Scientist: The target is ribonuclease P protein component 1 from Nitrososphaerota, possibly a single domain of it: MKTLEMPLCEIIGLETRISYSKNKQLVGLNGRTILETRNMLLIKTKDGKKEIPKSICEFVFYHNEKEVKINGSDLLKRSHERMENLS

The starting design is a 91-residue minibinder: NSFPERILRSLDRLERRVERLVRRYAHISKKAVRELKEDINIVKNAQRSVRRIRELGIENTPMGLRLLRQASKSIGLLEEDVDEIVEKADQ

Computed backbone of the complex, before any changes:
Amino acid sequence: MKTLEMPLCEIIGLETRISYSKNKQLVGLNGRTILETRNMLLIKTKDGKKEIPKSICEFVFYHNEKEVKINGSDLLKRSHERMENLS
Amino acid sequence: NSFPERILRSLDRLERRVERLVRRYAHISKKAVRELKEDINIVKNAQRSVRRIRELGIENTPMGLRLLRQASKSIGLLEEDVDEIVEKADQ
Repeated sequence: MKTLEMPLCEIIGLETRISYSKNKQLVGLNGRTILETRNMLLIKTKDGKKEIPKSICEFVFYHNEKEVKINGSDLLKRSHERMENLS
Repeated sequence: NSFPERILRSLDRLERRVERLVRRYAHISKKAVRELKEDINIVKNAQRSVRRIRELGIENTPMGLRLLRQASKSIGLLEEDVDEIVEKADQ
């Protein structure tokens, strides 16, 4: 039984780039994801720590020397089980 | 000590360290103080989240363990951020 399939997509600590966003100022922002909440990623960039809304963005993560593109809405779906969702 | 308690102790230690650094750098770097205060807020949010896992009694479920492991990894990355802020402020 594969009860832990979701942990295989761990993004904390991964190099992260925003490939698309409804907020065009966010496109091209890159850094490292240091924390994830239900609705947001906290990305550490050279210019500071940025809270990035998942719902309006598409992300590229660097995992095992490969780029993995993930839509922020898909991150929201898996995050329905996080702390904010439980409160 | 349970896993959530170990994580909370680490967060408490980090919070106290960052509070001391805010005071130490108050006369040295406004940028460092601002960034350290951001980290304090992030630590406080993480503390709240871990306490909620404990309150809900889910710390031993697959979901609770995943969230606690994520918190543990985030603490390490925050410790690195604090180290970098201080290192830059000392330059």

Where do they meet?

Colleague: Mostly along the target's strands and loops. On binder helix 2, E38 and D39 form salt bridges with target K49, and I42 rests against target L42 and K49. On helix 3, Q70 and K73 cover target I12, K73 and S74 hydrogen-bond to the backbone of target I12 and I34 respectively, and L77 lies against I34. Binder D81 pairs with target K44 and K49, and E84 with K44. These structures, and every gain, loss or neutral effect, are computational estimates rather than measurements.

Scientist: With that as the baseline, what does S49V/Q70R do?

Colleague: It ranks lower. Binder V49 finds target M83, while R70 keeps the contact with target I12 and adds salt bridges to E10 and E36. Those gains look favorable, so the contacts don't explain the drop.

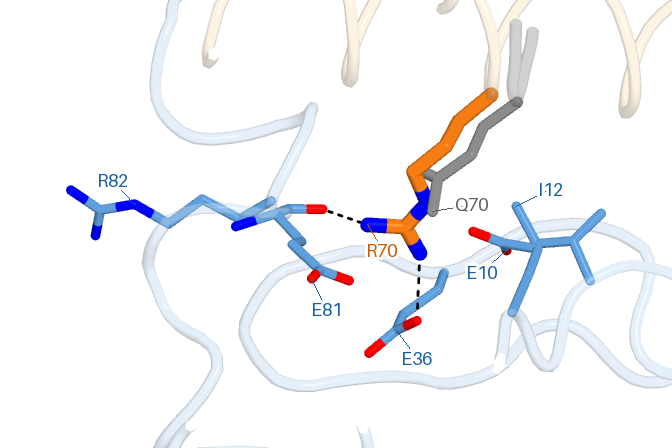
Q70R near target E10, I12 and E36, with the old side chain gray, the new one orange and target residues blue. Throughout, dashed lines are the polar contacts of just the one model drawn; some don't hold up in repeat predictions, and the text doesn't count them.

Scientist: And D39Y/Q70E?

Colleague: The modelled interaction gets weaker. Binder Y39 leans on target K49 without aspartate's salt bridge, and binder D81 loses its bridge to that lysine too. E70 pairs with target R82 but sits near the similarly charged E36. Lost pairing and repulsion may both contribute.

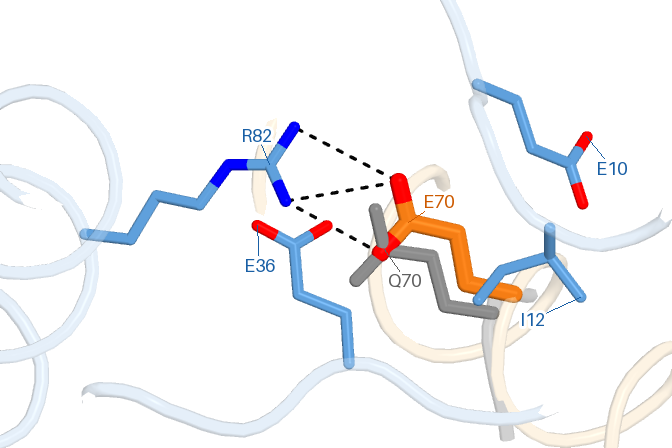
Q70E with target E10, I12, E36 and R82.

Scientist: What about L67V/E84Y, both on helix 3?

Colleague: That candidate ranks far lower, with no reliable placement on the target. Binder L67 only grazes target E81 in the baseline, whereas E84 pairs with target K44. Tyrosine lacks the charge for that, a possible cause.

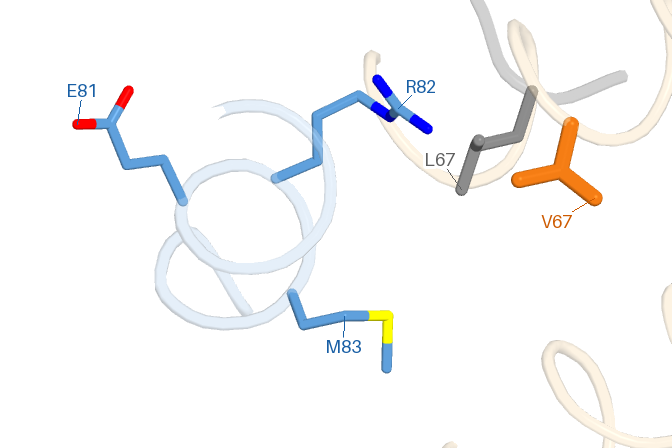
L67V beside target E81, R82 and M83.

Scientist: How does P62R/L77M fare?

Colleague: It is predicted to bind much more weakly. Binder position 62 makes no lasting contact either way. M77 keeps target I34 and also reaches G13 and R32, so a broader footprint is not necessarily a better one.

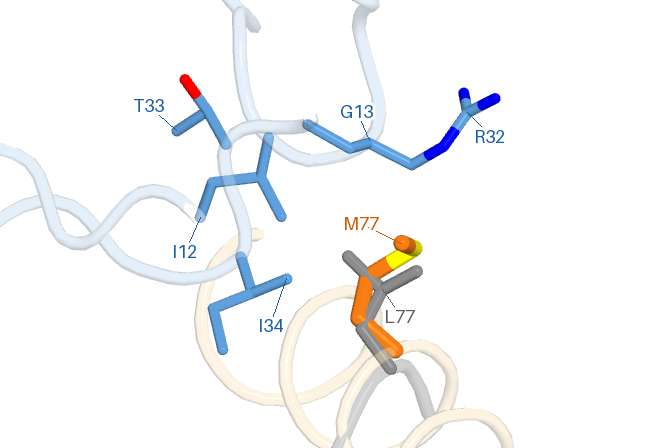
L77M with target G13, R32 and I34.

Scientist: What happens with E38D/I58V?

Colleague: The pair is predicted to weaken binding. Binder D38, a carbon shorter than glutamate, hardly reaches target K49, and the salt bridge goes. Loop position 58 has no persistent contact before or after, so lost reach is the visible suspect.

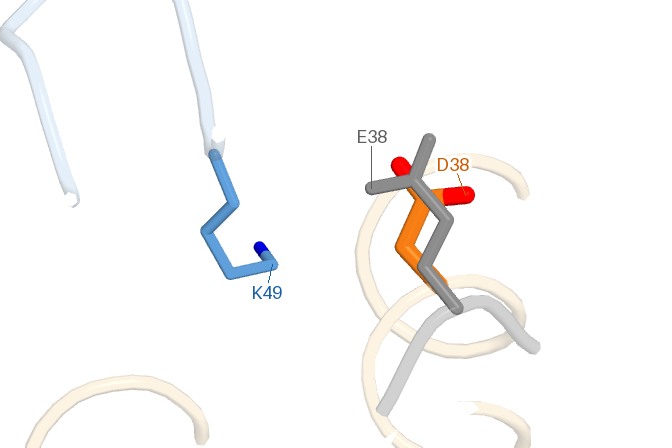
E38D next to target K49.

Scientist: And H27G/L56M?

Colleague: It ranks lower. Binder M56, on helix 2, gains contact with target N85 and L86, while loop position 27 stays off the target. Glycine might loosen the binder's loop, but the interface offers no explanation.

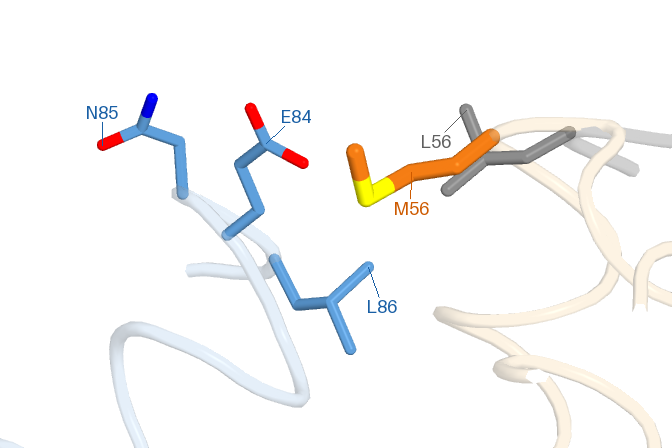
L56M near target E84, N85 and L86.

Scientist: What does I58L/L77I do?

Colleague: The modelled interaction gets much weaker. Binder L58 picks up target L86, but I77 leaves target I34 for I12, G13 and R32. Isoleucine branches nearer the backbone than leucine and may fit less well, even though binder L78 now meets I34 and E80 pairs with R32.

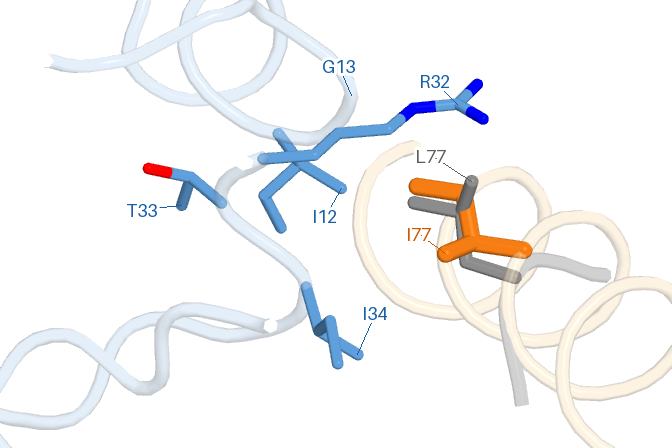
L77I among target I12, G13, R32 and I34.

Scientist: How about L56F/I85L?

Colleague: This candidate is predicted to bind more weakly. Binder F56 settles against target L86, whose backbone also gains a hydrogen bond from binder R52. Position 85 loses only a faint touch on target K49, so the cause is unclear.

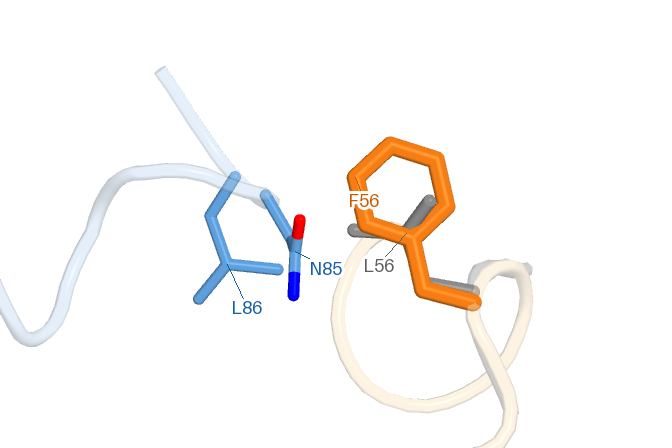
L56F with target N85 and L86.

Scientist: And L77K/D81Y?

Colleague: They are predicted to destabilize the complex greatly, and no dependable arrangement emerges. Lysine puts a charge where binder L77 meets hydrophobic target I34, and tyrosine removes the acid that pairs with target K44 and K49. Either could be damaging.

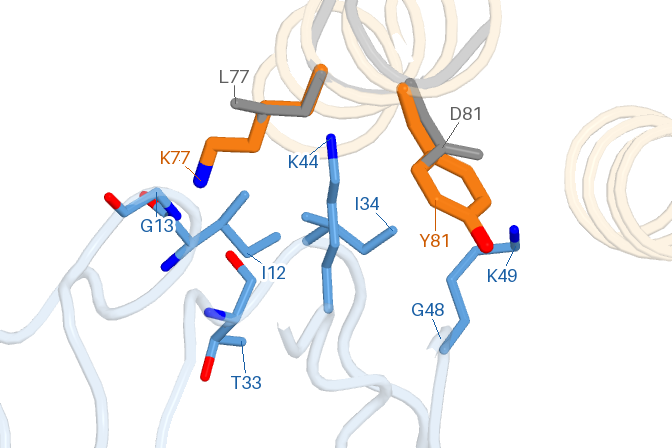
D81Y and L77K, laid onto the earlier design's pose, with target I34, K44 and K49.

Scientist: What about L67I/L78M?

Colleague: It ranks far lower. Binder I67 trades a glancing contact with target E81 for one with M83, and position 78 still just brushes target I34. That hardly accounts for the loss; the leucines may matter to the binder's own fold.

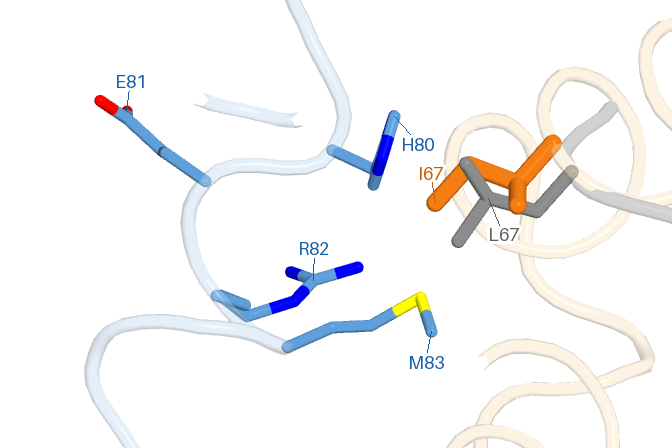
L67I near target E81, R82 and M83.

Scientist: How does E38M/L56Y come out?

Colleague: The modelled interaction gets weaker. Binder M38 lies along target K49 but has no charged or strongly polar tip to offer it, although binder E35 gains a salt bridge there. Y56 finds no stable partner. The baseline remains the starting design.

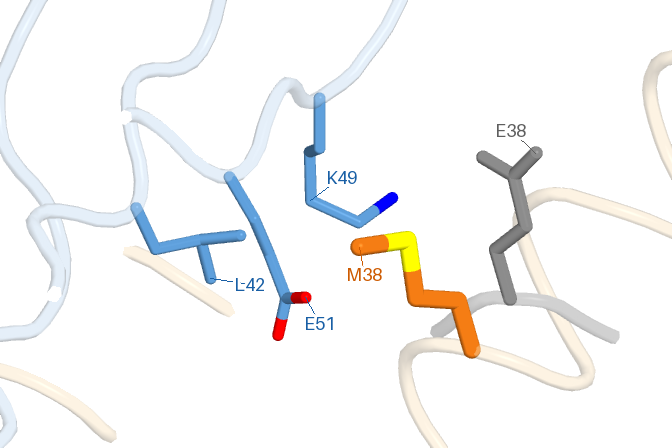
E38M with target L42, K49 and E51.

Scientist: And E38Q/N45Y?

Colleague: That is predicted to strengthen binding, and it becomes the baseline. Binder Q38 gives up the salt bridge but stays against target K49. On the same helix, Y45 reaches target L35 and T37, where asparagine had no regular contact. The ring plausibly covers exposed nonpolar surface, though neither change appears alone.

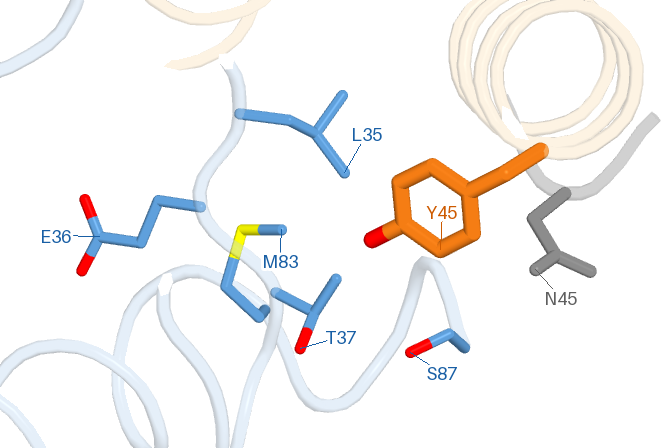
N45Y beside target L35, E36 and T37.

Scientist: From there, what does D39Y/L77W do?

Colleague: It is predicted to bind far more weakly. Binder Y39 again forfeits the bridge to target K49, and W77 spreads across target I12, G13, R32 and I34. The binder shifts, perhaps to accommodate this bulk: its Q38 leaves K49, and its I42 moves from target L42 and K49 to I34 and L35.

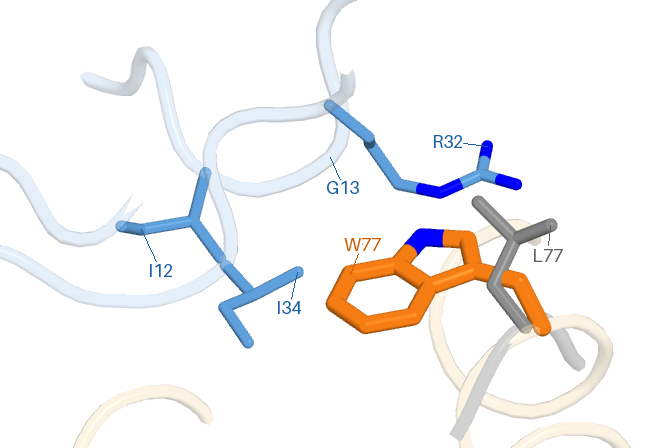
L77W with target I12, G13, R32 and I34, the old binder laid onto the new pose.

Scientist: What about D39W/S74P?

Colleague: It ranks far lower, and the binder's position becomes uncertain. Tryptophan cannot replace binder D39's salt bridge to target K49. Proline removes the hydroxyl available to target I34's backbone and probably distorts helix 3.

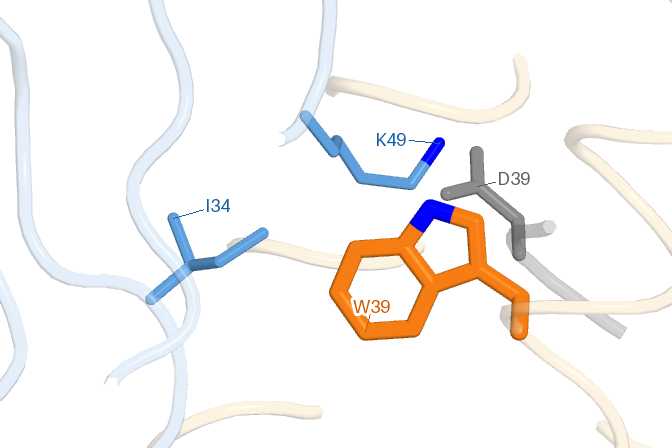
D39W near target I34 and K49.

Scientist: And L78A/D81E?

Colleague: These are predicted to destabilize the complex severely, leaving no trustworthy docking. Binder E81 keeps the charge, but may be too long to sit between target K44 and K49. Alternatively, since L78 only skims target I34, alanine might leave a hole within the binder.

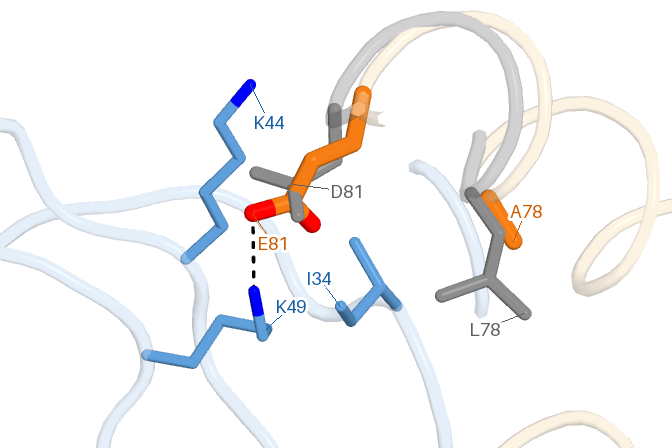
D81E and L78A with target I34, K44 and K49.

Scientist: How does Y45R/K73R fare?

Colleague: The modelled interaction gets weaker. Binder R73 preserves lysine's contacts with target I12, including the backbone hydrogen bond. R45 abandons target L35 and T37 for a salt bridge with E51, which suggests that the ring's packing is worth more.

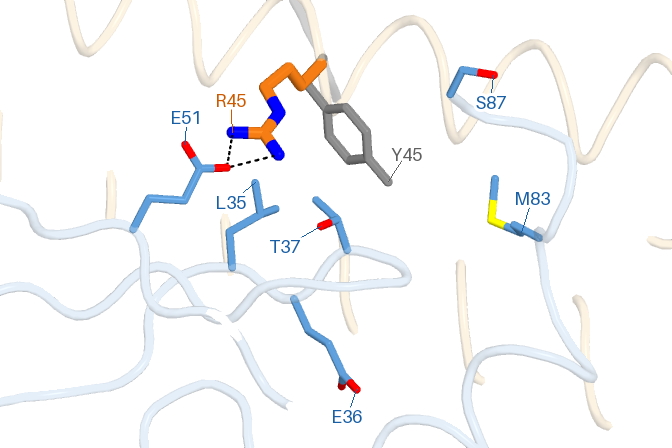
Y45R with target L35, T37 and E51.

Scientist: What happens with P4A/D39N?

Colleague: It is predicted to bind more tightly and takes over as the baseline. Binder position 4, on helix 1, stays away from the target. N39 replaces the salt bridge to target K49 with a hydrogen bond, while binder Q38 gains hydrogen bonding and E35 a salt bridge to that lysine. This network may be the benefit, but alanine could also help the helix.

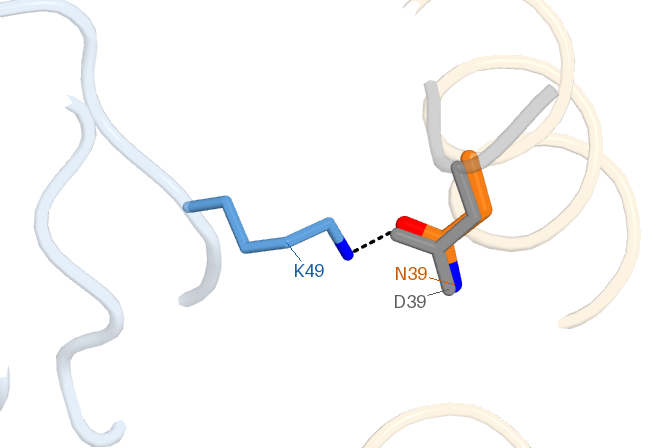
D39N next to target K49.

Scientist: And Q38E/Y45R?

Colleague: It ranks lower. Binder E38 regains its bridge to target K49, at the expense of glutamine's hydrogen bonds and binder E35's bridge. R45 again exchanges target L35 and T37 for E51. Both candidates carrying that arginine fall, which supports tyrosine without isolating it.

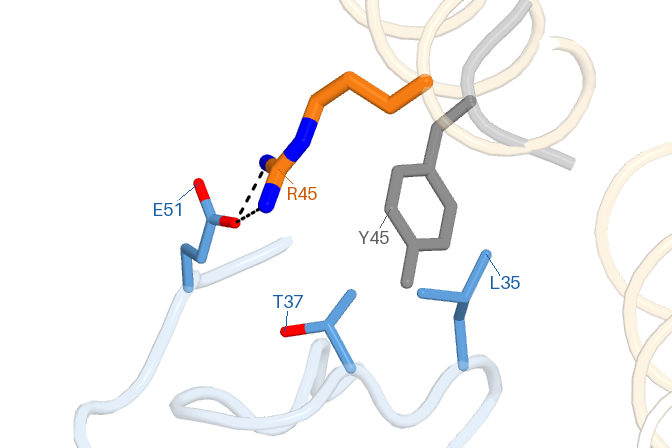
Y45R near target L35, T37 and E51.

Scientist: What about N39Q/S74L?

Colleague: It is predicted to weaken binding sharply. The longer binder Q39 scarcely meets target K49, and binder E35's bridge and Q38's hydrogen bond to it disappear. L74 touches target I34 but cannot hydrogen-bond to its backbone as serine does. Both sites seem to need a precise polar fit.

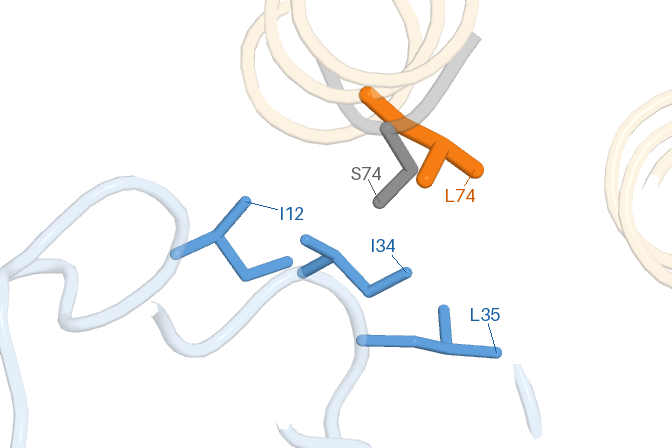
S74L with target I12, I34 and L35.

Scientist: Which design comes out best overall?

Colleague: The one carrying P4A/E38Q/D39N/N45Y, which ranks far higher than the start and has a confidently predicted interface: NSFAERILRSLDRLERRVERLVRRYAHISKKAVRELKQNINIVKYAQRSVRRIRELGIENTPMGLRLLRQASKSIGLLEEDVDEIVEKADQ

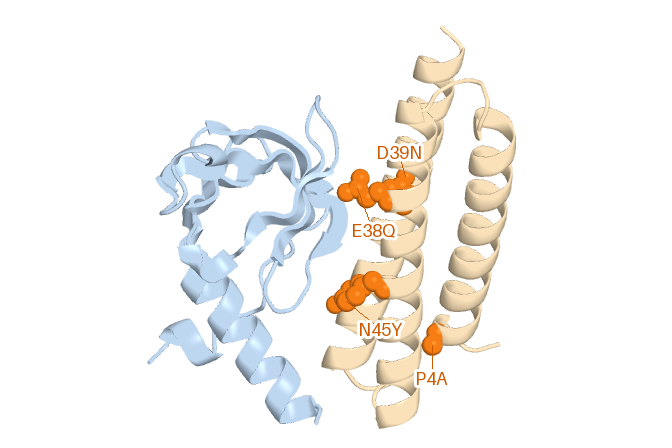
The whole final complex, target pale blue and binder pale orange, with side chains that differ from the start as orange spheres.

Scientist: So what does this target want from a binder?

Colleague: The predictions favor a mixed polar setting for target K49: acids at binder 35 and 81, glutamine at 38 and asparagine at 39. Binder D81 also pairs with target K44, as does E84. They favor nonpolar cover too, with binder I42 against target L42, Y45 over L35 and T37, and L77 against I34.

The target's exposed backbone suits a small hydrogen-bonding side chain at binder 74, beside I34, and a long basic one at 73, beside I12, with neutral Q70 hydrogen-bonding to target E10. At the edge, binder L56 and I58 meet target L86 and M63 meets R82, but changes that add contact at 56 or 58 bring no predicted gain.

Every candidate altering binder L67, S74, L77, L78, D81 or E84 ranks far lower, so those are best kept, although paired changes leave individual blame uncertain. The predictions also discourage bulky rings at 39, arginine at 45, charge at 70, and adding salt bridges at the expense of a close fit.